Mutating a nanobody against an MmcQ/YjbR family protein

The target is an MmcQ/YjbR family DNA-binding protein from Actinomycetes.

Target sequence: MATEDDARTLALALPETSERPMYGTPAFYVVKKWFARMHEMPGVMVLPLAAEEHKHELVAADPGVFFTTPHYDGYAAVLVRLAEIGHEELGELLAEAWRLRAPRRLQR

Starting nanobody, numbered sequentially: QVQLVETGGGLVQPGGSLKLSCAASGSSLRLYNMGWYRQAPGKQRELVATMFASGLTRSEDSVKGRFTISRDNAKNTVYLQMNSLKPEDTAVYYCNAQLFIDPDVEYWGQGTQVTVSS

A model of the two together, with the target as the first chain:
Amino acid sequence: MATEDDARTLALALPETSERPMYGTPAFYVVKKWFARMHEMPGVMVLPLAAEEHKHELVAADPGVFFTTPHYDGYAAVLVRLAEIGHEELGELLAEAWRLRAPRRLQR
Amino acid sequence: QVQLVETGGGLVQPGGSLKLSCAASGSSLRLYNMGWYRQAPGKQRELVATMFASGLTRSEDSVKGRFTISRDNAKNTVYLQMNSLKPEDTAVYYCNAQLFIDPDVEYWGQGTQVTVSS
Repeated sequence: MATEDDARTLALALPETSERPMYGTPAFYVVKKWFARMHEMPGVMVLPLAAEEHKHELVAADPGVFFTTPHYDGYAAVLVRLAEIGHEELGELLAEAWRLRAPRRLQR
Repeated sequence: QVQLVETGGGLVQPGGSLKLSCAASGSSLRLYNMGWYRQAPGKQRELVATMFASGLTRSEDSVKGRFTISRDNAKNTVYLQMNSLKPEDTAVYYCNAQLFIDPDVEYWGQGTQVTVSS
């Protein structure tokens, strides 16, 4: 199961990424755009998605790992419980979030 | 197009208290992570307290136990209650707002001076 340090390692392995705090919590950027950040709740990561429908699909498929709150209604972002997700699946989600925000020169 | 206006600064003796206000216009504060920063002469601006859009709060170690951030949604205002003030707390205090879904959307207030001196 993943930790914040695992998430950091996986995120920073992606091209042209950096870590900067966002109000004292870790946040990860590709060039100048955030693509992943830790939520103020411990052990929870926020990931952007291509559409809000993808959030509903993820939550429906695995509500132990993925969740949302009323504050996130209408936004294409999902909350992830790091303690409930495996390293491989987390890496795949981080790579997808990275692709959503990365400039086209970094994508094929 | 959020505007932030800080008030409540002033001169206070060591051990005293002040309450700063940050009134927002142009958008609801519930969409923003809000922070109080301070900058003393010759020093870098530093975060002292955060009110996340979710309502969760955090105070930084330098002010933990003495400063409390709060919010009044009806007045669209964030507060900083500062107790047990020390000369080291002398600074200009700034209010900051970052859109919780996109922190590149960020606003600063003009600042309010707090001076702690005998």

Nothing here is measured in a lab: every structure and every outcome is a computed prediction.

Problem: The starting nanobody is our template, and it has no reliable docked pose. What do Asn33Val and Gly35Leu, both in CDR1, do to it?

Solution: The pair is computed to be unfavorable and is dropped. The variant has no reliable pose either, so contacts cannot explain the result.

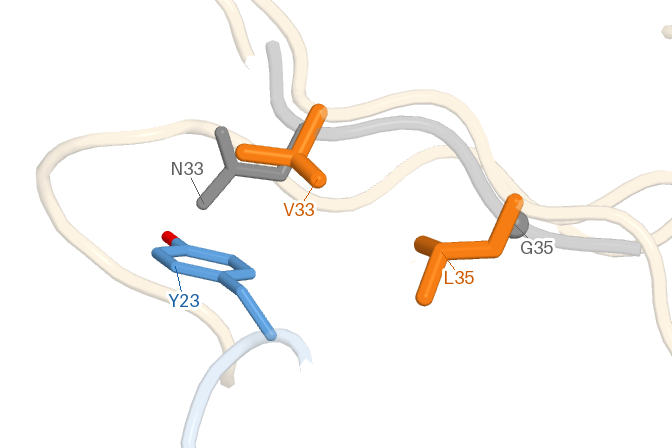
Asn33Val and Gly35Leu near target Tyr23, with old side chains in gray, new ones in orange and target residues in blue. These views use one predicted model apiece and draw its polar contacts as dashes; the discussion ignores those that don't recur across predictions.

Problem: How does the template respond to Ser54Tyr in CDR2 with Gln98Ile in CDR3?

Solution: It is predicted to bind more weakly. Both polar side chains give way to greasier ones, but without a settled pose neither can be blamed.

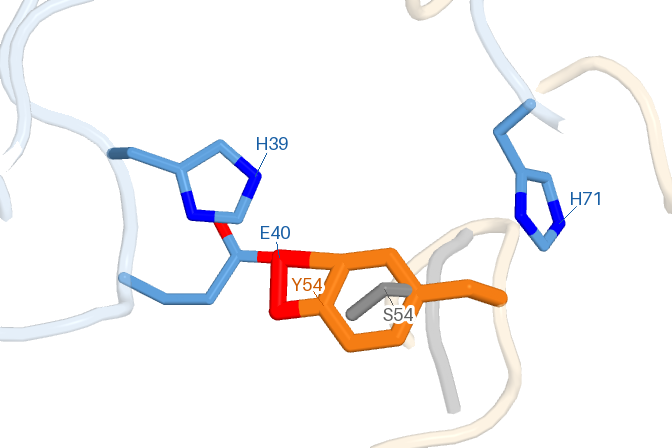
Ser54Tyr with target His39, Glu40 and His71.

Problem: What about Asn33Tyr alone, swapping a small amide for an aromatic ring?

Solution: This variant is predicted to bind worse. Its placement on the target remains uncertain, and the template keeps Asn33.

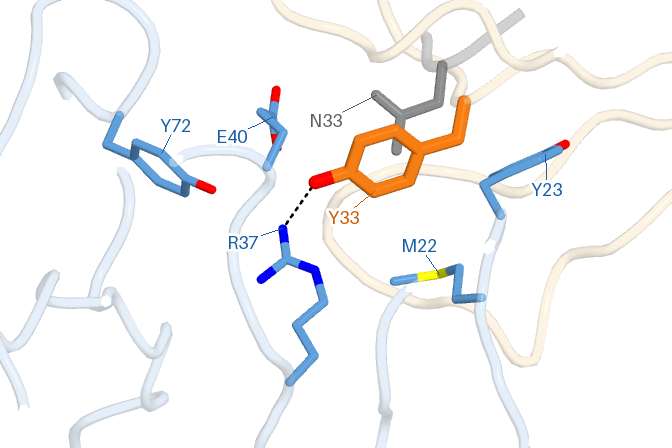
Asn33Tyr with target Met22, Tyr23, Arg37, Glu40 and Tyr72.

Problem: Phe52Leu removes a ring from CDR2, and Leu56Trp adds one. How does the trade fare?

Solution: It is computed to be unfavorable, again with no dependable pose to show why. Neither mutation is kept.

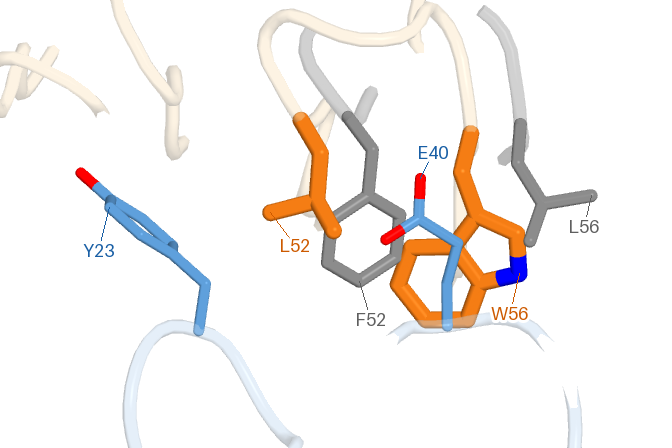
Phe52Leu and Leu56Trp with target Tyr23 and Glu40.

Problem: What happens with Phe52Tyr, which adds a hydroxyl to the ring?

Solution: Predicted binding is essentially unchanged. The pose is still unresolved, and Phe52 stays.

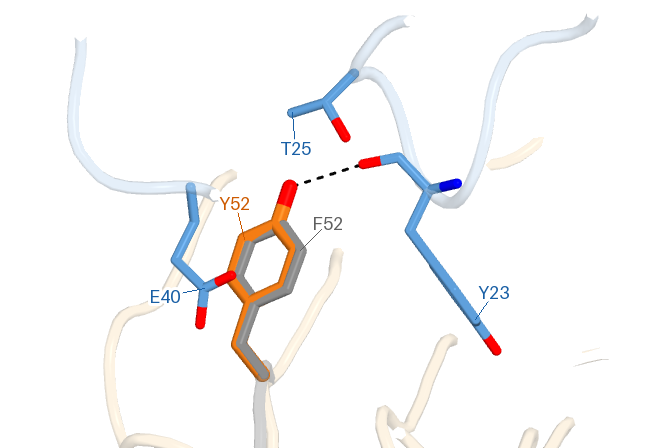
Phe52Tyr with target Tyr23, Thr25 and Glu40.

Problem: Pro103 lies in CDR3 and has no contacts we can trust. What does Pro103Ile do?

Solution: The nanobody is predicted to bind better, and this variant becomes the template. It now has a defined pose, with Ile103 resting against target Met22, Trp34 and Arg37. A branched hydrocarbon probably suits the surface offered by methionine, tryptophan and the stem of arginine. Removing proline may also free the loop's backbone.

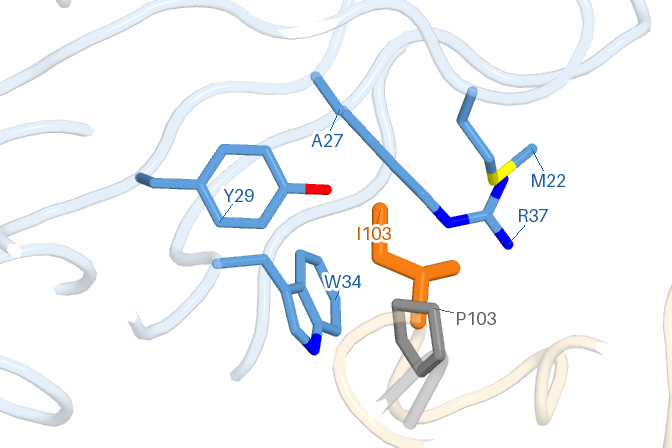
Pro103Ile with target Met22, Trp34 and Arg37.

Problem: This trial combines Asn96Ser, Gln98Ala, Phe100Pro and Ile101Val in CDR3. Asn96 hydrogen bonds to target Tyr23 through side chain and backbone, and Gln98 leans on the same tyrosine. Phe100 touches target His71, Tyr72 and Tyr75 while its backbone bonds to Arg37, and Ile101 touches Tyr72 and Tyr75. What comes of shrinking all four?

Solution: The variant is predicted to bind far more tightly, and all four mutations enter the template. Ser96 still bonds to target Tyr23, Ala98 packs against it, and the backbones of Ala97 and Ala98 gain hydrogen bonds to it. Pro100 keeps the Arg37 bond and the Tyr72 contact, and Val101 keeps both of its tyrosines.

Elsewhere, binder Glu106 reaches target Met22, while binder Gly35 and Phe52 lose contacts with Tyr23 and Asp102 loses a bond to Trp34. Smaller side chains may let the loop's backbone settle around Tyr23, though no single mutation can take the credit.

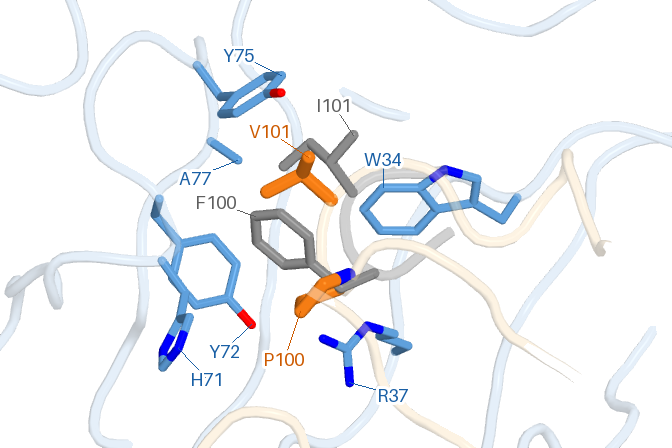
Phe100Pro and Ile101Val with target Arg37, His71, Tyr72 and Tyr75.

Problem: Binder Arg58, in CDR2, hydrogen bonds to the backbone of target Gly24, and Ile103 covers target Met22, Trp34 and Arg37. What is the effect of Arg58Lys with Ile103Pro?

Solution: The pair is computed to be unfavorable. Lys58 preserves the Gly24 bond, and binder Thr50 gains one to the Tyr23 backbone. However, Pro103 reaches only Met22 and Trp34, and binder Glu106 leaves Met22. Proline is the likelier cause, given the earlier predicted gain from replacing it.

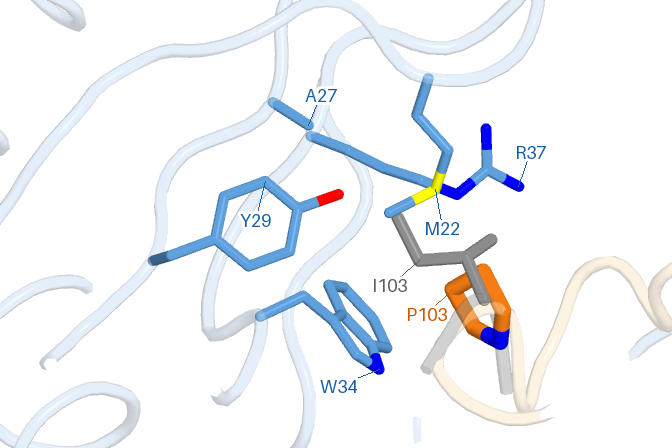
Ile103Pro with target Met22, Trp34 and Arg37.

Problem: Val105 in CDR3 has no lasting contact with the target. Does Val105Asp change anything?

Solution: The mutation is computed to be neutral, and the template stands. Asp105 also stays clear of the target, which probably explains why a charge is tolerated here.

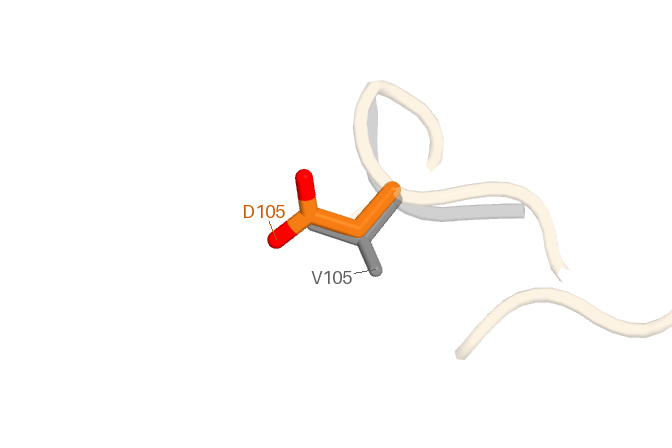
Val105Asp, with no target residue close enough to draw.

Problem: Gly35 in CDR1 only grazes target Tyr23. What follows from Gly35Phe?

Solution: The variant is predicted to bind far worse and loses its defined pose. Glycine probably leaves room for Tyr23, and a ring would crowd that space. The earlier result with leucine here, though it had a partner mutation, fits this reading.

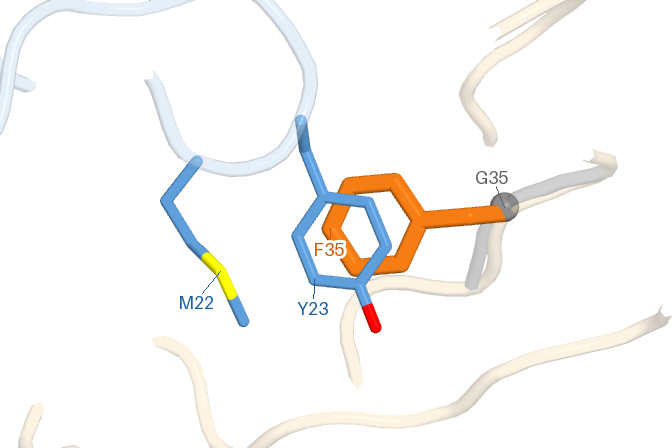
Gly35Phe, laid onto the template's pose, with target Met22 and Tyr23.

Problem: Binder Ser96 hydrogen bonds to target Tyr23, and Ile103 lies against Met22, Trp34 and Arg37. How do Ser96Asn and Ile103Pro fare together?

Solution: Predicted binding is much weaker. Asn96 still bonds to Tyr23, and binder Phe52 regains contact with it, but binder Tyr37 loses its packing there and Ala97 its backbone bond. Pro103 again misses target Arg37, and Pro100 leaves Tyr72. The drop exceeds that of the other Ile103Pro trial, hinting that serine's small size matters, although neither trial isolates it.

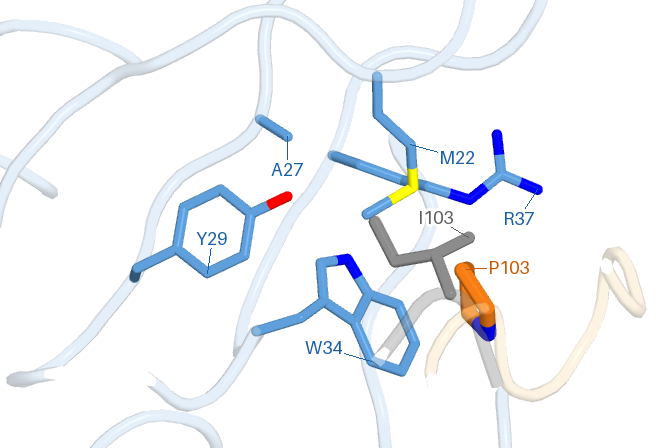
Ile103Pro with target Met22, Trp34 and Arg37.

Problem: In CDR2, Thr50 packs against target Tyr23, Ala53 touches His71 and bonds to it through the backbone, and Ser54 bonds to Glu40. Leu99 in CDR3 brushes target Tyr75. What do Thr50Tyr, Ala53Gly, Ser54Lys and Leu99Tyr do?

Solution: The set is computed to be strongly unfavorable, and no reliable pose remains. Tyrosine at 50 may crowd Tyr23, and glycine removes the methyl beside His71. Lysine could in principle pair with Glu40, but the individual effects cannot be separated.

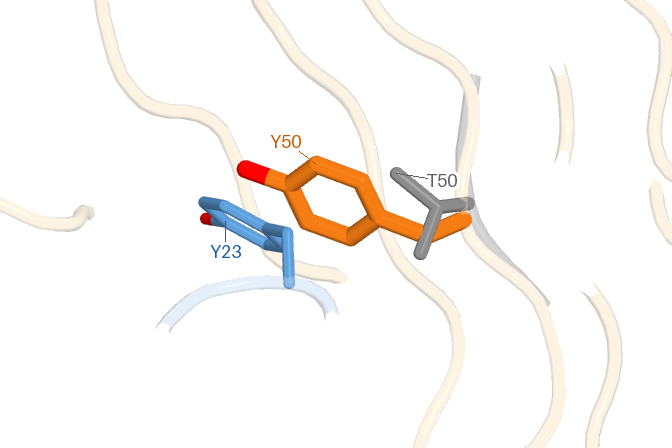
Thr50Tyr, laid onto the template's pose, with target Tyr23.

Problem: Binder Phe52 now rests against target Glu40. What does Phe52Ile do?

Solution: It is predicted to bind far more weakly, and the pose becomes uncertain. Both residues are hydrophobic, so shape is the likely issue. A need for a flat ring would also fit the earlier trials, where tyrosine is neutral and the pair containing leucine is unfavorable.

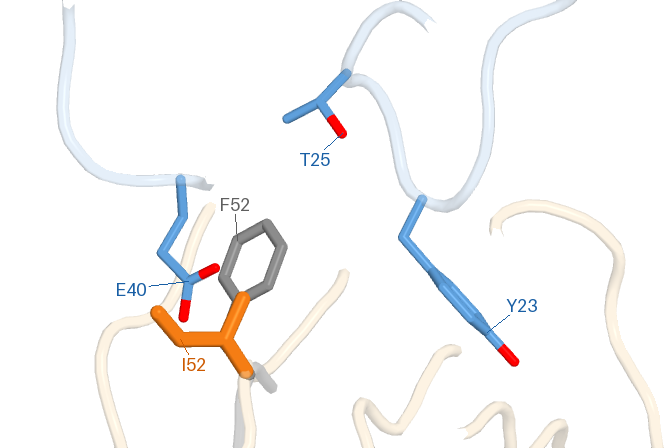
Phe52Ile, laid onto the template's pose, with target Tyr23, Thr25 and Glu40.

Problem: Binder Gly35 and Ala98 border target Tyr23, Ala53 meets His71, and Ser54 bonds to Glu40. What is the result of Gly35Phe, Ala53Ser, Ser54Asn and Ala98Met?

Solution: The variant is predicted to bind much worse, with no settled pose. Gly35Phe alone causes a large predicted loss, so this trial says little about the other three.

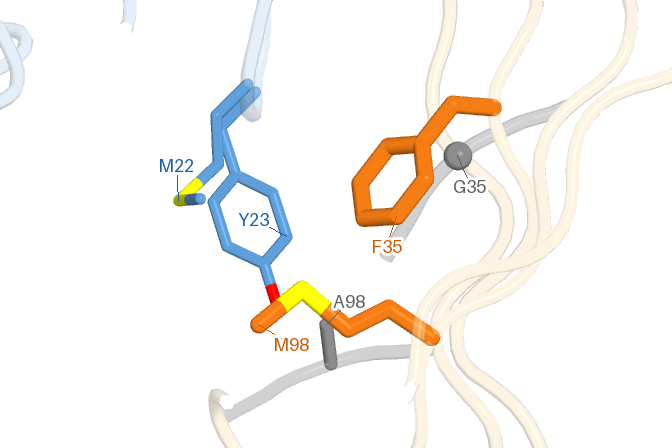
Ala98Met and Gly35Phe with target Met22 and Tyr23.

Problem: Leu31 in CDR1 has no steady target contact, while Ser96 and Ala98 bond to target Tyr23. Binder Asp104 touches target Lys33 and Trp34 and bonds to the Trp34 backbone. How do Leu31Lys, Ser96Phe, Ala98Val and Asp104Trp perform?

Solution: They are computed to be very unfavorable, and the model no longer places the nanobody reliably. Extra bulk at 96 and 98 may crowd Tyr23, and tryptophan removes a negative charge near Lys33. Any of these could contribute.

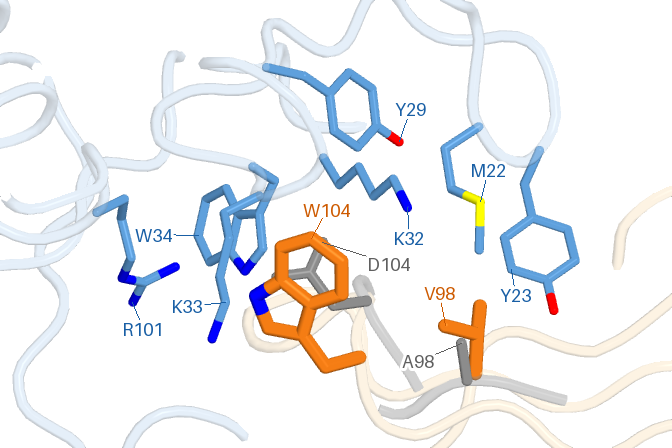
Asp104Trp and Ala98Val, laid onto the template's pose, with target Tyr23, Lys33 and Trp34.

Problem: In CDR1, Leu29 makes no lasting target contact, and Asn33 packs against target Tyr23. What do Leu29Ile and Asn33Tyr do?

Solution: The pair is predicted to bind more tightly and becomes the template. Binder Tyr33 keeps the Tyr23 contact and extends to target Arg37 and Glu40, packing against and hydrogen bonding to both. Binder Phe52 gains target Thr25, binder Tyr37 leaves Tyr23, and Ile29 stays off the interface.

The contacts point to Tyr33, whose hydroxyl can both donate and accept hydrogen bonds, but Ile29 may help indirectly. Asn33Tyr alone is computed to be unfavorable in the starting nanobody, so its value may depend on the remodelled CDR3.

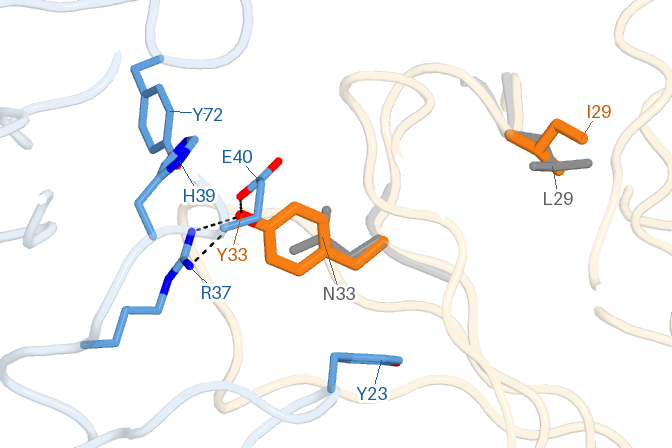
Asn33Tyr and Leu29Ile with target Tyr23, Arg37 and Glu40.

The best design carries Leu29Ile, Asn33Tyr, Asn96Ser, Gln98Ala, Phe100Pro, Ile101Val and Pro103Ile. It has a well-defined modelled interface and is predicted to bind far better than the start.

Final sequence: QVQLVETGGGLVQPGGSLKLSCAASGSSIRLYYMGWYRQAPGKQRELVATMFASGLTRSEDSVKGRFTISRDNAKNTVYLQMNSLKPEDTAVYYCSAALPVDIDVEYWGQGTQVTVSS

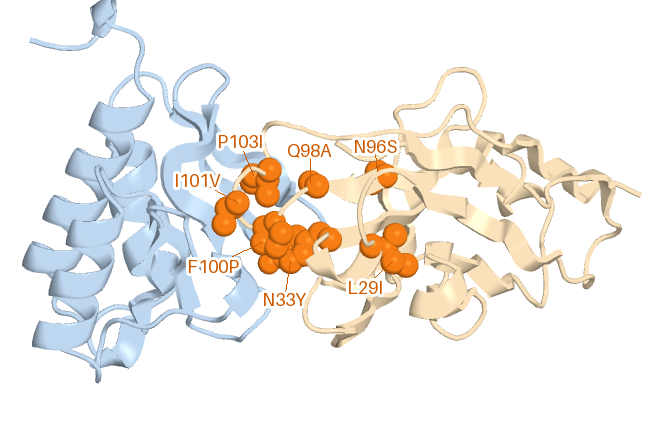
The final complex, with the target in pale blue, the nanobody in pale orange and the mutated side chains as orange spheres.

The predictions favor a binder that makes room for target Tyr23. Small residues at binder positions 35, 96 and 98 appear to let that loop tyrosine sit against Leu47 and Thr50 and hydrogen bond to Ser96 and the CDR3 backbone. Further along CDR3, they favor compact Pro100 and Val101 against the target's Tyr72 and Tyr75 patch, and isoleucine at 103 over Met22, Trp34 and Arg37. Binder Asp104 supplies a polar contact beside target Lys33 and Trp34.

Around target Glu40, the predictions favor a ring at binder position 52, a hydrogen bonding serine at 54 and, with this CDR3, a tyrosine at 33 that also reaches Arg37. Binder Ala53 against His71 and Arg58 bonded to Gly24 round out the interface. The clearest things to avoid are bulk at 35, isoleucine at 52 and proline at 103, with larger side chains at 50, 96 and 98 also suspect.